Designing a minibinder against an AraC family regulator

A histidine on one of the target's helices lay at the centre of the site, approached by side chains from two helices of the binder. The target was an AraC family transcriptional regulator from Phyllobacteriaceae, possibly a single domain of it. All structures and binding outcomes described here were computed, not measured.

Target sequence: MALASLIAREIESDQPFHERHLDGLVDGFLTLLFDIRLEPERRRPALSEAQLRQAMAYIDAHCLETIRLSDLAGEVGLSETYFSHAFKAAAGVSPHRWVMQERVRRAQTLLREGDQPVSWVAAQCGFADQAHFSRVFRSVTGMTPGAWKREQ

Starting binder, 72 residues: MMSRKAKARLIRMMRNYFLAKGDEEAARYYAQALAGLDDGDSDDAIEDVRNDLYFSPDEDGRRLYNLVERAL

In silico complex, binder last:
């Protein structure tokens, strides 16, 4: 079962009747797995300052498009598994959050400089619909796009 | 807004997913986040879910990302 389908069912379901049984089995298996691991701690690569700047520049250049994590991680020579955690540790926010913040920054410029409708600004900044844009904008700035524009 | 119960389910499913993939480090991360829910600190884990879904190569990833965003 694809991860997306599984999670969609959980979000739409109030109380799946078999979830508790599955959890018990997985929790027990995970505990056993952790208990029998005798290998030394793995060393994880951290992003250097240069790698962080490179990743940020890539996001800023491509934030209005679909960004593949493989391309982003490859930009700095890391696996996808390590990249998101290393980026968050260095930047203070996830790559997803960084993309959203940059899109909002560009939206602020458009709202300040023009008379275009909020829906047009949302589309220009890579958002598929205005409702999602408004939620992200509020999450980043603390207010709706319309309210923010009026304060300019 | 997603309830605490719904957040716990989502984090638990991410743990199960990575365990099935053999990614023990990611599975351990989400297991620890799930255990910490009683301390009320789930927002970092939910943002990590958003990140993982946003960048998912799965053709269902966009649909699921949008569903999670509407629930949050």
């Amino acid at each position: 079962m694809a991860l997306a389908s599984l999670i969609a069912r959980e979000i739409e379901s109030d109380q799946p009747f078999h979830e508790r049984h599955l959890d018990g089995l997985v929790d027990g298996f995970l505990t056993l797995l952790f208990d029998i691991r005798l290998e030394p701690e793995r060393r994880r690569p951290a992003l250097s300052e240069a790698q962080l700047r490179q990743a940020m520049a890539y996001i800023d250049a491509h934030c209005l498009e679909t960004i593949r994590l493989s391309d982003l991680a490859g930009e700095v020579g890391l696996s996808e598994t390590y990249f998101s955690h290393a980026f968050k540790a260095a930047a203070g926010v996830s790559p997803h959050r960084w993309v959203m913040q940059e899109r909002v920054r560009r939206a602020q410029t458009l709202l300040r400089e023009g008379d275009q409708p909020v829906s047009w600004v949302a589309a220009q900044c890579g958002f598929a619909d205005q409702a999602h844009f408004s939620r992200v904008f509020r999450s980043v700035t603390g207010m709706t796009p319309g309210a923010w524009k009026r304060e300019q | 807004m997603m309830s605490r119960k719904a957040k716990a389910r989502l984090i638990r499913m991410m743990r199960n997913y990575f365990l099935a993939k053999g990614d023990e480090e990611a599975a351990r991360y989400y297991a620890q986040a799930l255990a910490g829910l009683d301390d009320g600190d789930s927002d970092d884990a939910i943002e990590d879910v958003r990140n993982d879904l946003y960048f998912s190569p799965d053709e269902d990833g966009r649909r699921l990302y949008n569903l999670v965003e509407r629930a949050l």

That histidine was His96. The binder's third and fourth helices gathered around it, while its first two lay along the target's N-terminal region. Each candidate was made from the incumbent, the best design so far, and compared with it.

1. R9A/F55V was predicted to impair binding severely. Binder Arg9 had formed a salt bridge with target Glu19 and hydrogen bonds to the backbone of Ser13 and Asp14. Binder Phe55 had rested against target Ile67, Leu69, Pro95 and His96. With both shortened, no reliable complex emerged, and either loss could have been responsible.

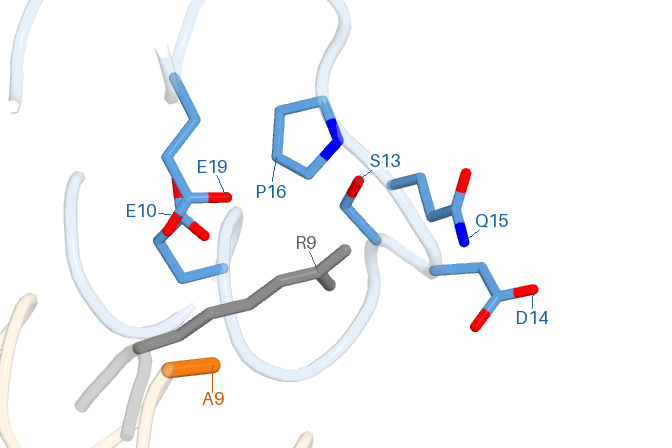
R9A overlaid on the incumbent's pose near target Ser13, Asp14 and Glu19, with the old side chain gray, the new one orange and target residues blue. The close-ups each come from a single predicted structure, whose polar contacts are dashed; the text goes by what most predictions agree on, which may be fewer bonds.

2. R50Q made the binder far more likely to bind, by the model, and this candidate became the incumbent. Glutamine lay against target His96 as arginine had. Nearby, binder Glu47 gave up a hydrogen bond to His96 and engaged target Ser94 more closely, while binder Lys5 paired with target Glu19. A neutral side chain may suit a surface already bearing Lys88 and Arg97.

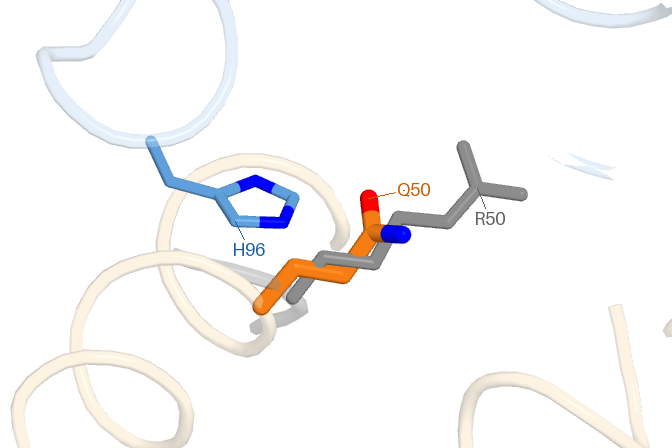
R50Q beside target His96.

3. G40L/S42G/E69D left predicted binding essentially unchanged and was not retained. Binder positions 40 and 42 made no lasting target contact before or after. At position 69, aspartate traded hydrogen bonds to target His132 and Arg135 for a salt bridge with Arg135, while binder Tyr65 gained a hydrogen bond to His132. These exchanges may have balanced.

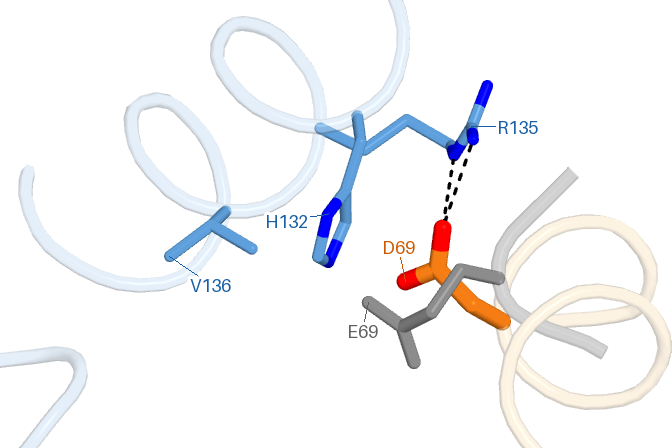
E69D with target His132, Arg135 and Val136.

4. M2E was predicted to impair binding. Neither residue at binder position 2 engaged the target consistently, but the salt bridge from binder Lys5 to target Glu19 disappeared. An added acid may have competed for the lysine or been unfavorable near this acidic stretch of the target.

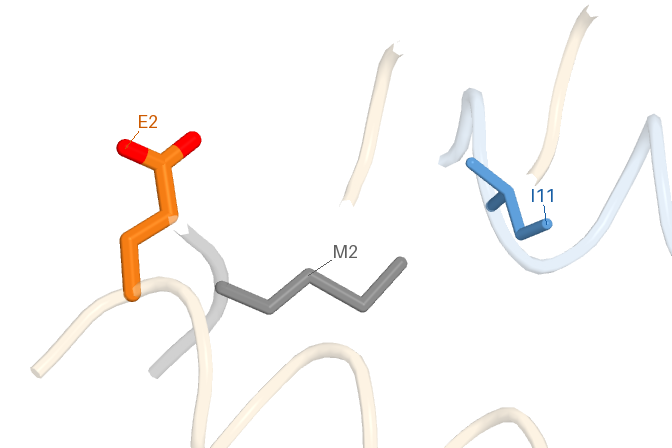
M2E near target Ile11.

5. With D60A/R70Y, the model judged binding less likely. Binder Asp60 had only grazed target Ala4, a contact alanine lost, and position 70 brushed target Arg135 as either arginine or tyrosine. Binder Leu19 gained contact with target Phe29. These small changes did not explain the decline.

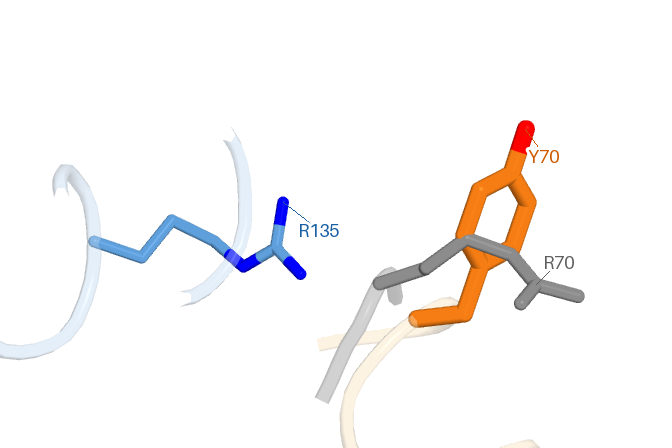
R70Y beside target Arg135.

6. A27P/R63K brought a large predicted impairment. Binder position 27 remained at the fringe of target Phe34, and position 63 stayed clear of the target. Elsewhere, binder Asp44 lost its backbone hydrogen bond to target Lys88. Proline lacks the amide hydrogen a helix needs and may have distorted the second helix, although it was not tested alone.

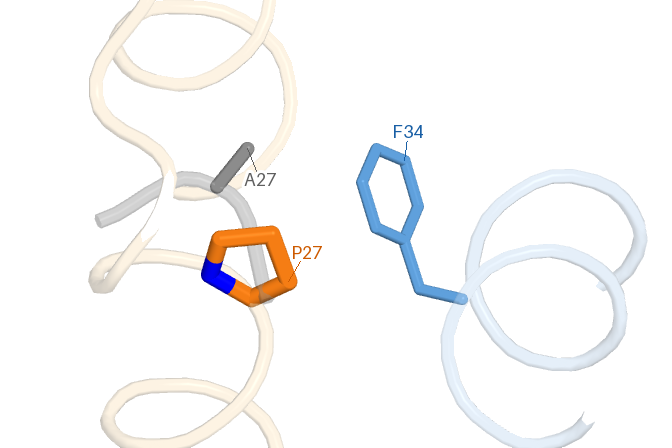
A27P beside target Phe34.

7. Y17R/E47Q/L64S was much less likely to bind, by the model, which could no longer place the binder with confidence. Binder Glu47 had hydrogen-bonded to target Ser94, Leu64 had leaned on target Ile7, and Tyr17 had skimmed target Leu3. Removing an acid and two largely nonpolar side chains together left the cause unresolved.

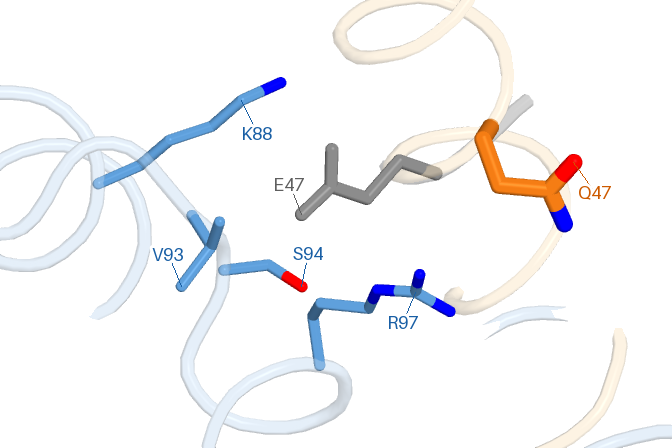
E47Q overlaid on the incumbent's pose, with target Lys88, Val93, Ser94 and Arg97.

8. S56A/P57E/L67E was predicted to improve binding and took over as the incumbent. In the binder's loop, Glu57 formed a salt bridge with target Arg68 where proline had made no steady contact, while position 56 remained unengaged. Binder Glu67 gave up leucine's marginal contact with target Ala8. The pose shifted, separating binder Lys5 and Met13 from target Glu19 and Glu10. The new charge pair was a plausible contributor, but its effect was not isolated.

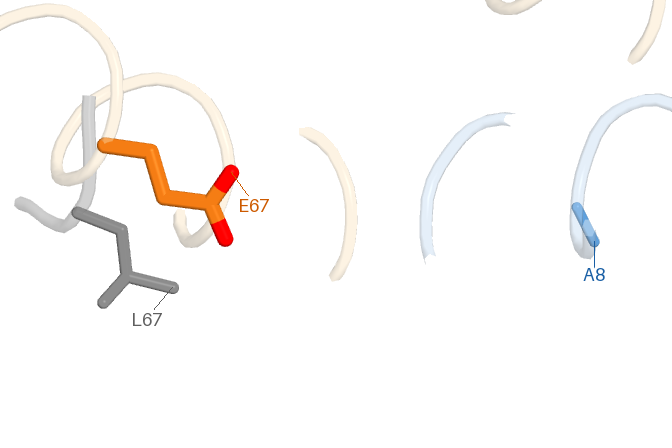
L67E near target Ala8.

9. D44V lowered the predicted likelihood of binding. Binder Asp44 had held target Lys88 through both a salt bridge and a backbone hydrogen bond. Valine kept neither, and the pose moved. New contacts from the binder's first helix to target Glu10 and Val26 apparently could not replace the acid.

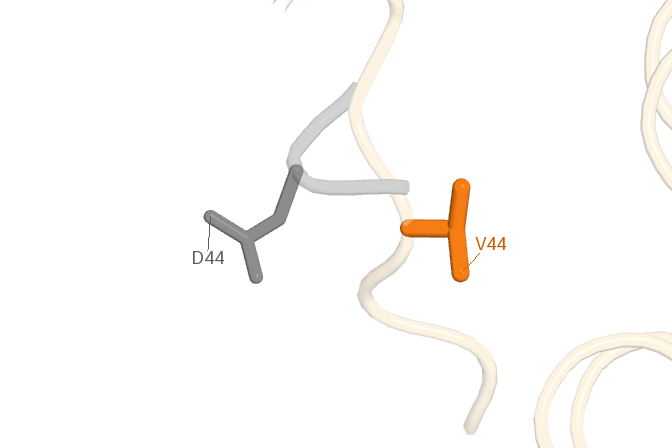
D44V, with the old binder overlaid on the new pose and no target residue close enough to draw.

10. For N16W/E47N, the model predicted a severe impairment of binding. Binder Trp16 reached target Leu3 and Leu30, which asparagine had not engaged. Binder Asn47, however, shorter than glutamate and uncharged, lost every contact with target Ser94, and the pose shifted. Either the missing hydrogen bonds or the bulky tryptophan could have displaced the binder.

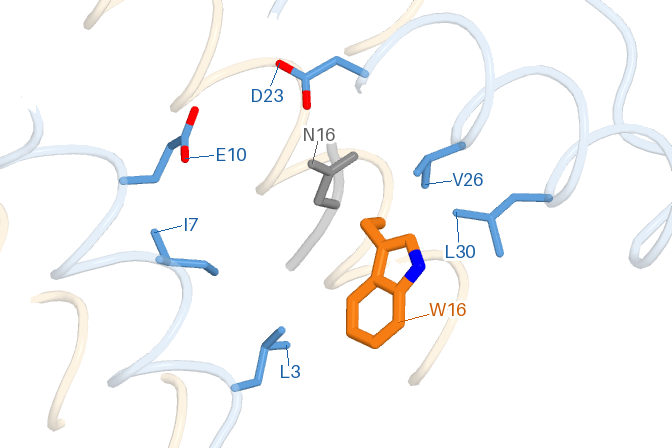
N16W among target Leu3, Ile7, Val26 and Leu30.

11. L19I/D44F was less likely to bind, by the model. Binder Ile19 settled against target Phe29 and Leu30, where leucine had scarcely reached Leu30, and the shifted pose added salt bridges to target Asp23 and Arg44. Binder Phe44, like valine before it, lost both bonds to target Lys88, again suggesting that a nonpolar residue was a poor partner for that lysine.

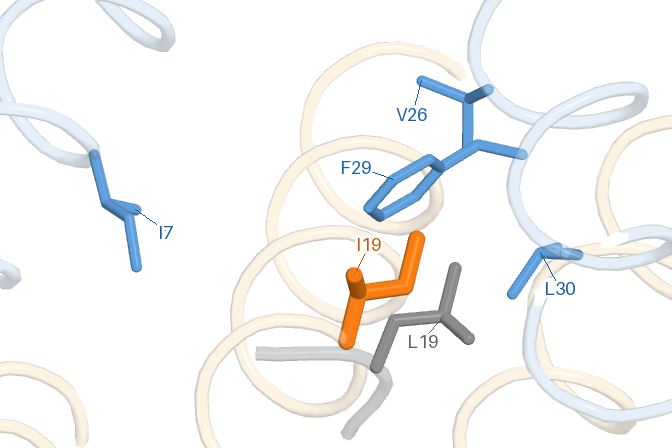
L19I near target Ile7, Val26, Phe29 and Leu30.

12. L64M/L72M was predicted to improve binding, and the candidate replaced the incumbent. Binder position 64 by now had no persistent target contact as either residue, and position 72 only brushed target Arg135 throughout. The contacts offered no explanation, though flexible methionines might have fitted better within the binder itself.

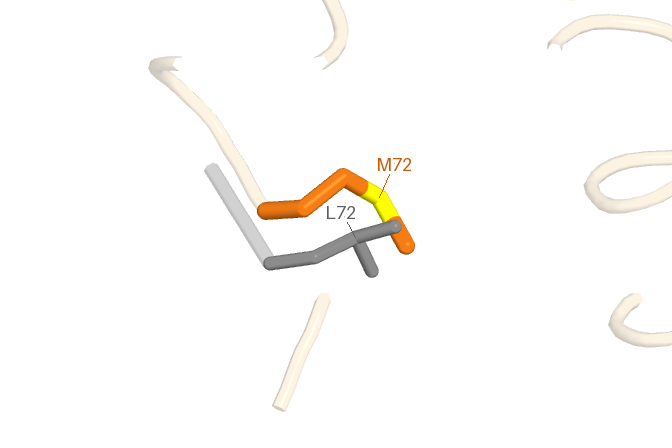
L72M, with no target residue close enough to draw.

13. Q32G/F55D sharply reduced the predicted chance of binding, leaving no dependable pose. Binder Gln32 had not engaged the target, but glycine can destabilize a helix. Aspartate at binder position 55 put a charge where an aromatic ring had covered target Ile67, Leu69 and Pro95. Together with the valine candidate, this suggested a need for a large nonpolar residue there, although both carried a second mutation.

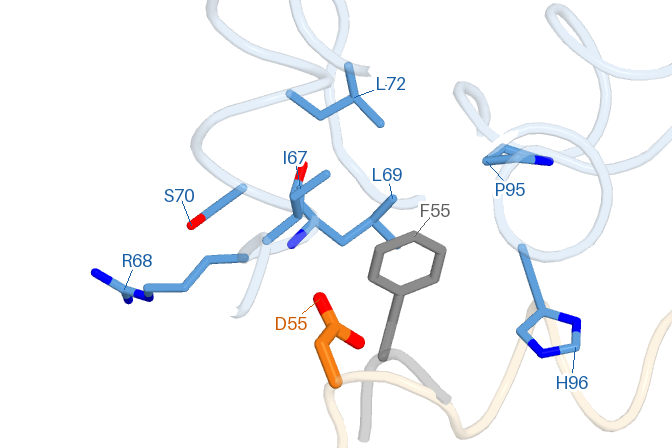
F55D overlaid on the incumbent's pose, with target Ile67, Leu69, Pro95 and His96.

14. R12K/L34F/E69D was predicted to impair binding greatly. Binder Lys12 lost arginine's contacts with target Asp23 and Asp27, including the Asp27 salt bridge, and binder Phe34 lost leucine's contact with Asp27. As the pose shifted, binder Arg15 and Arg28 also let go of the target. Binder Asp69 still bonded to target His132 and Arg135 and had been tolerated in candidate 3, so the other two mutations were the likelier cause.

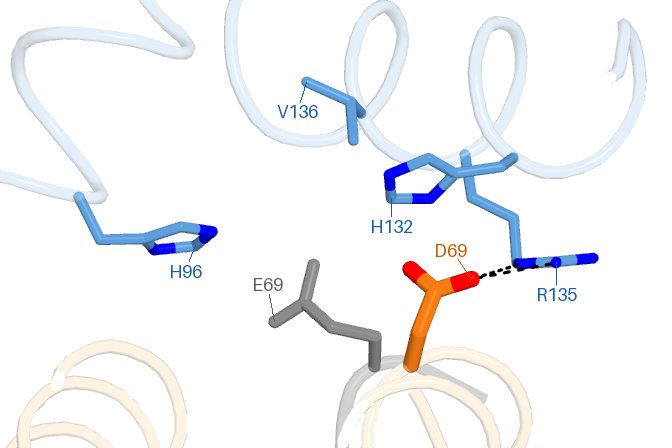
E69D with target His96, His132, Arg135 and Val136.

15. E69Y alone made binding far less likely, by the model. The binder's new ring lay against target His96, His132 and Val136, but glutamate's hydrogen bond to His132 and the backbone bond to Arg135 were gone. Binder Tyr65 picked up a bond to His132 without rescuing the result. This basic, polar patch seemed to prefer an acid to aromatic bulk.

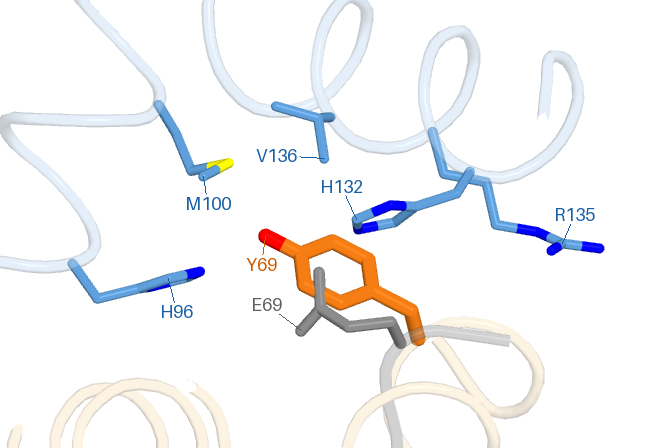
E69Y among target His96, Met100, His132, Arg135 and Val136.

16. Q50E was predicted to impair binding. Glutamate at binder position 50 made only glancing contact with target His96, against which glutamine had packed, and binder Glu69 exchanged its backbone bond to target Arg135 for a salt bridge. Since glutamine had outperformed both arginine and glutamate, this position appeared to favor neutrality over either charge.

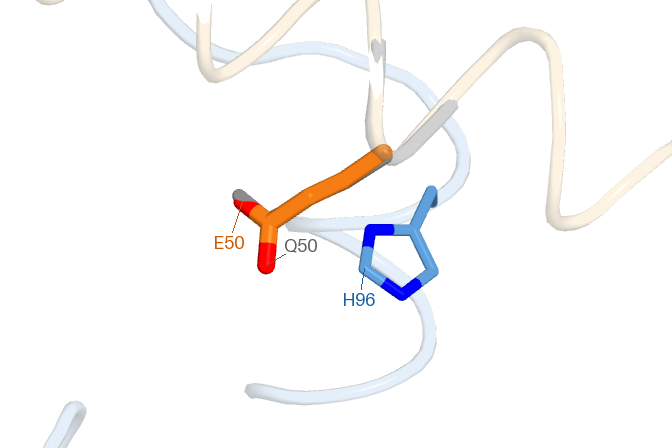
Q50E beside target His96.

The best design was candidate 12, carrying R50Q/S56A/P57E/L64M/L67E/L72M. It had a confidently modelled interface and was predicted to be far more likely to bind than the starting design.

Final binder: MMSRKAKARLIRMMRNYFLAKGDEEAARYYAQALAGLDDGDSDDAIEDVQNDLYFAEDEDGRRMYNEVERAM

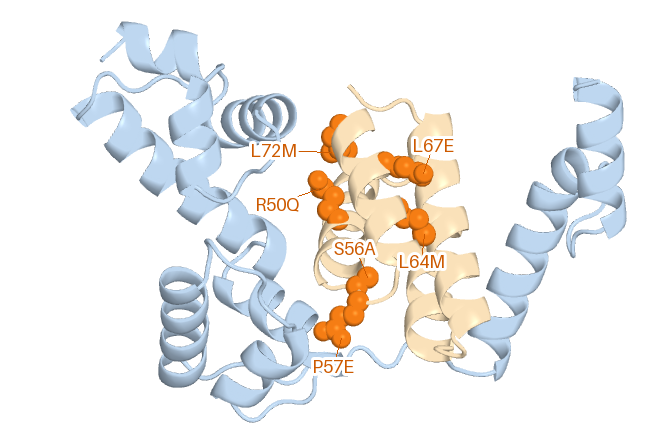
The final complex, with the target pale blue, the binder pale orange and side chains that differ from the start as orange spheres.

The predictions favored an interface centred on target His96, surrounded by binder Gln50, Asn51, Tyr54, Phe55 and Tyr65. Position 50 did best with a neutral amide, and position 55 appeared to need a large hydrophobic side chain for target Ile67, Leu69 and Pro95. Asn51, Tyr54 and Tyr65 were never varied, so their importance rested on contacts alone.

Around this centre, the model favored acids at binder position 44 for target Lys88, at 69 for His132 and Arg135, and, less certainly, at 47 for Ser94. An acid at 57 may have helped, although its bridge to target Arg68 was not among the final contacts. On the other flank, binder Arg12 and Arg15 paired with target Asp27, and Arg28 lay against target Phe34. The predictions argued against either charge at binder position 50, an acid at 2, nonpolar or aromatic replacements at 44 and 69, and, more tentatively, proline or glycine within the second helix.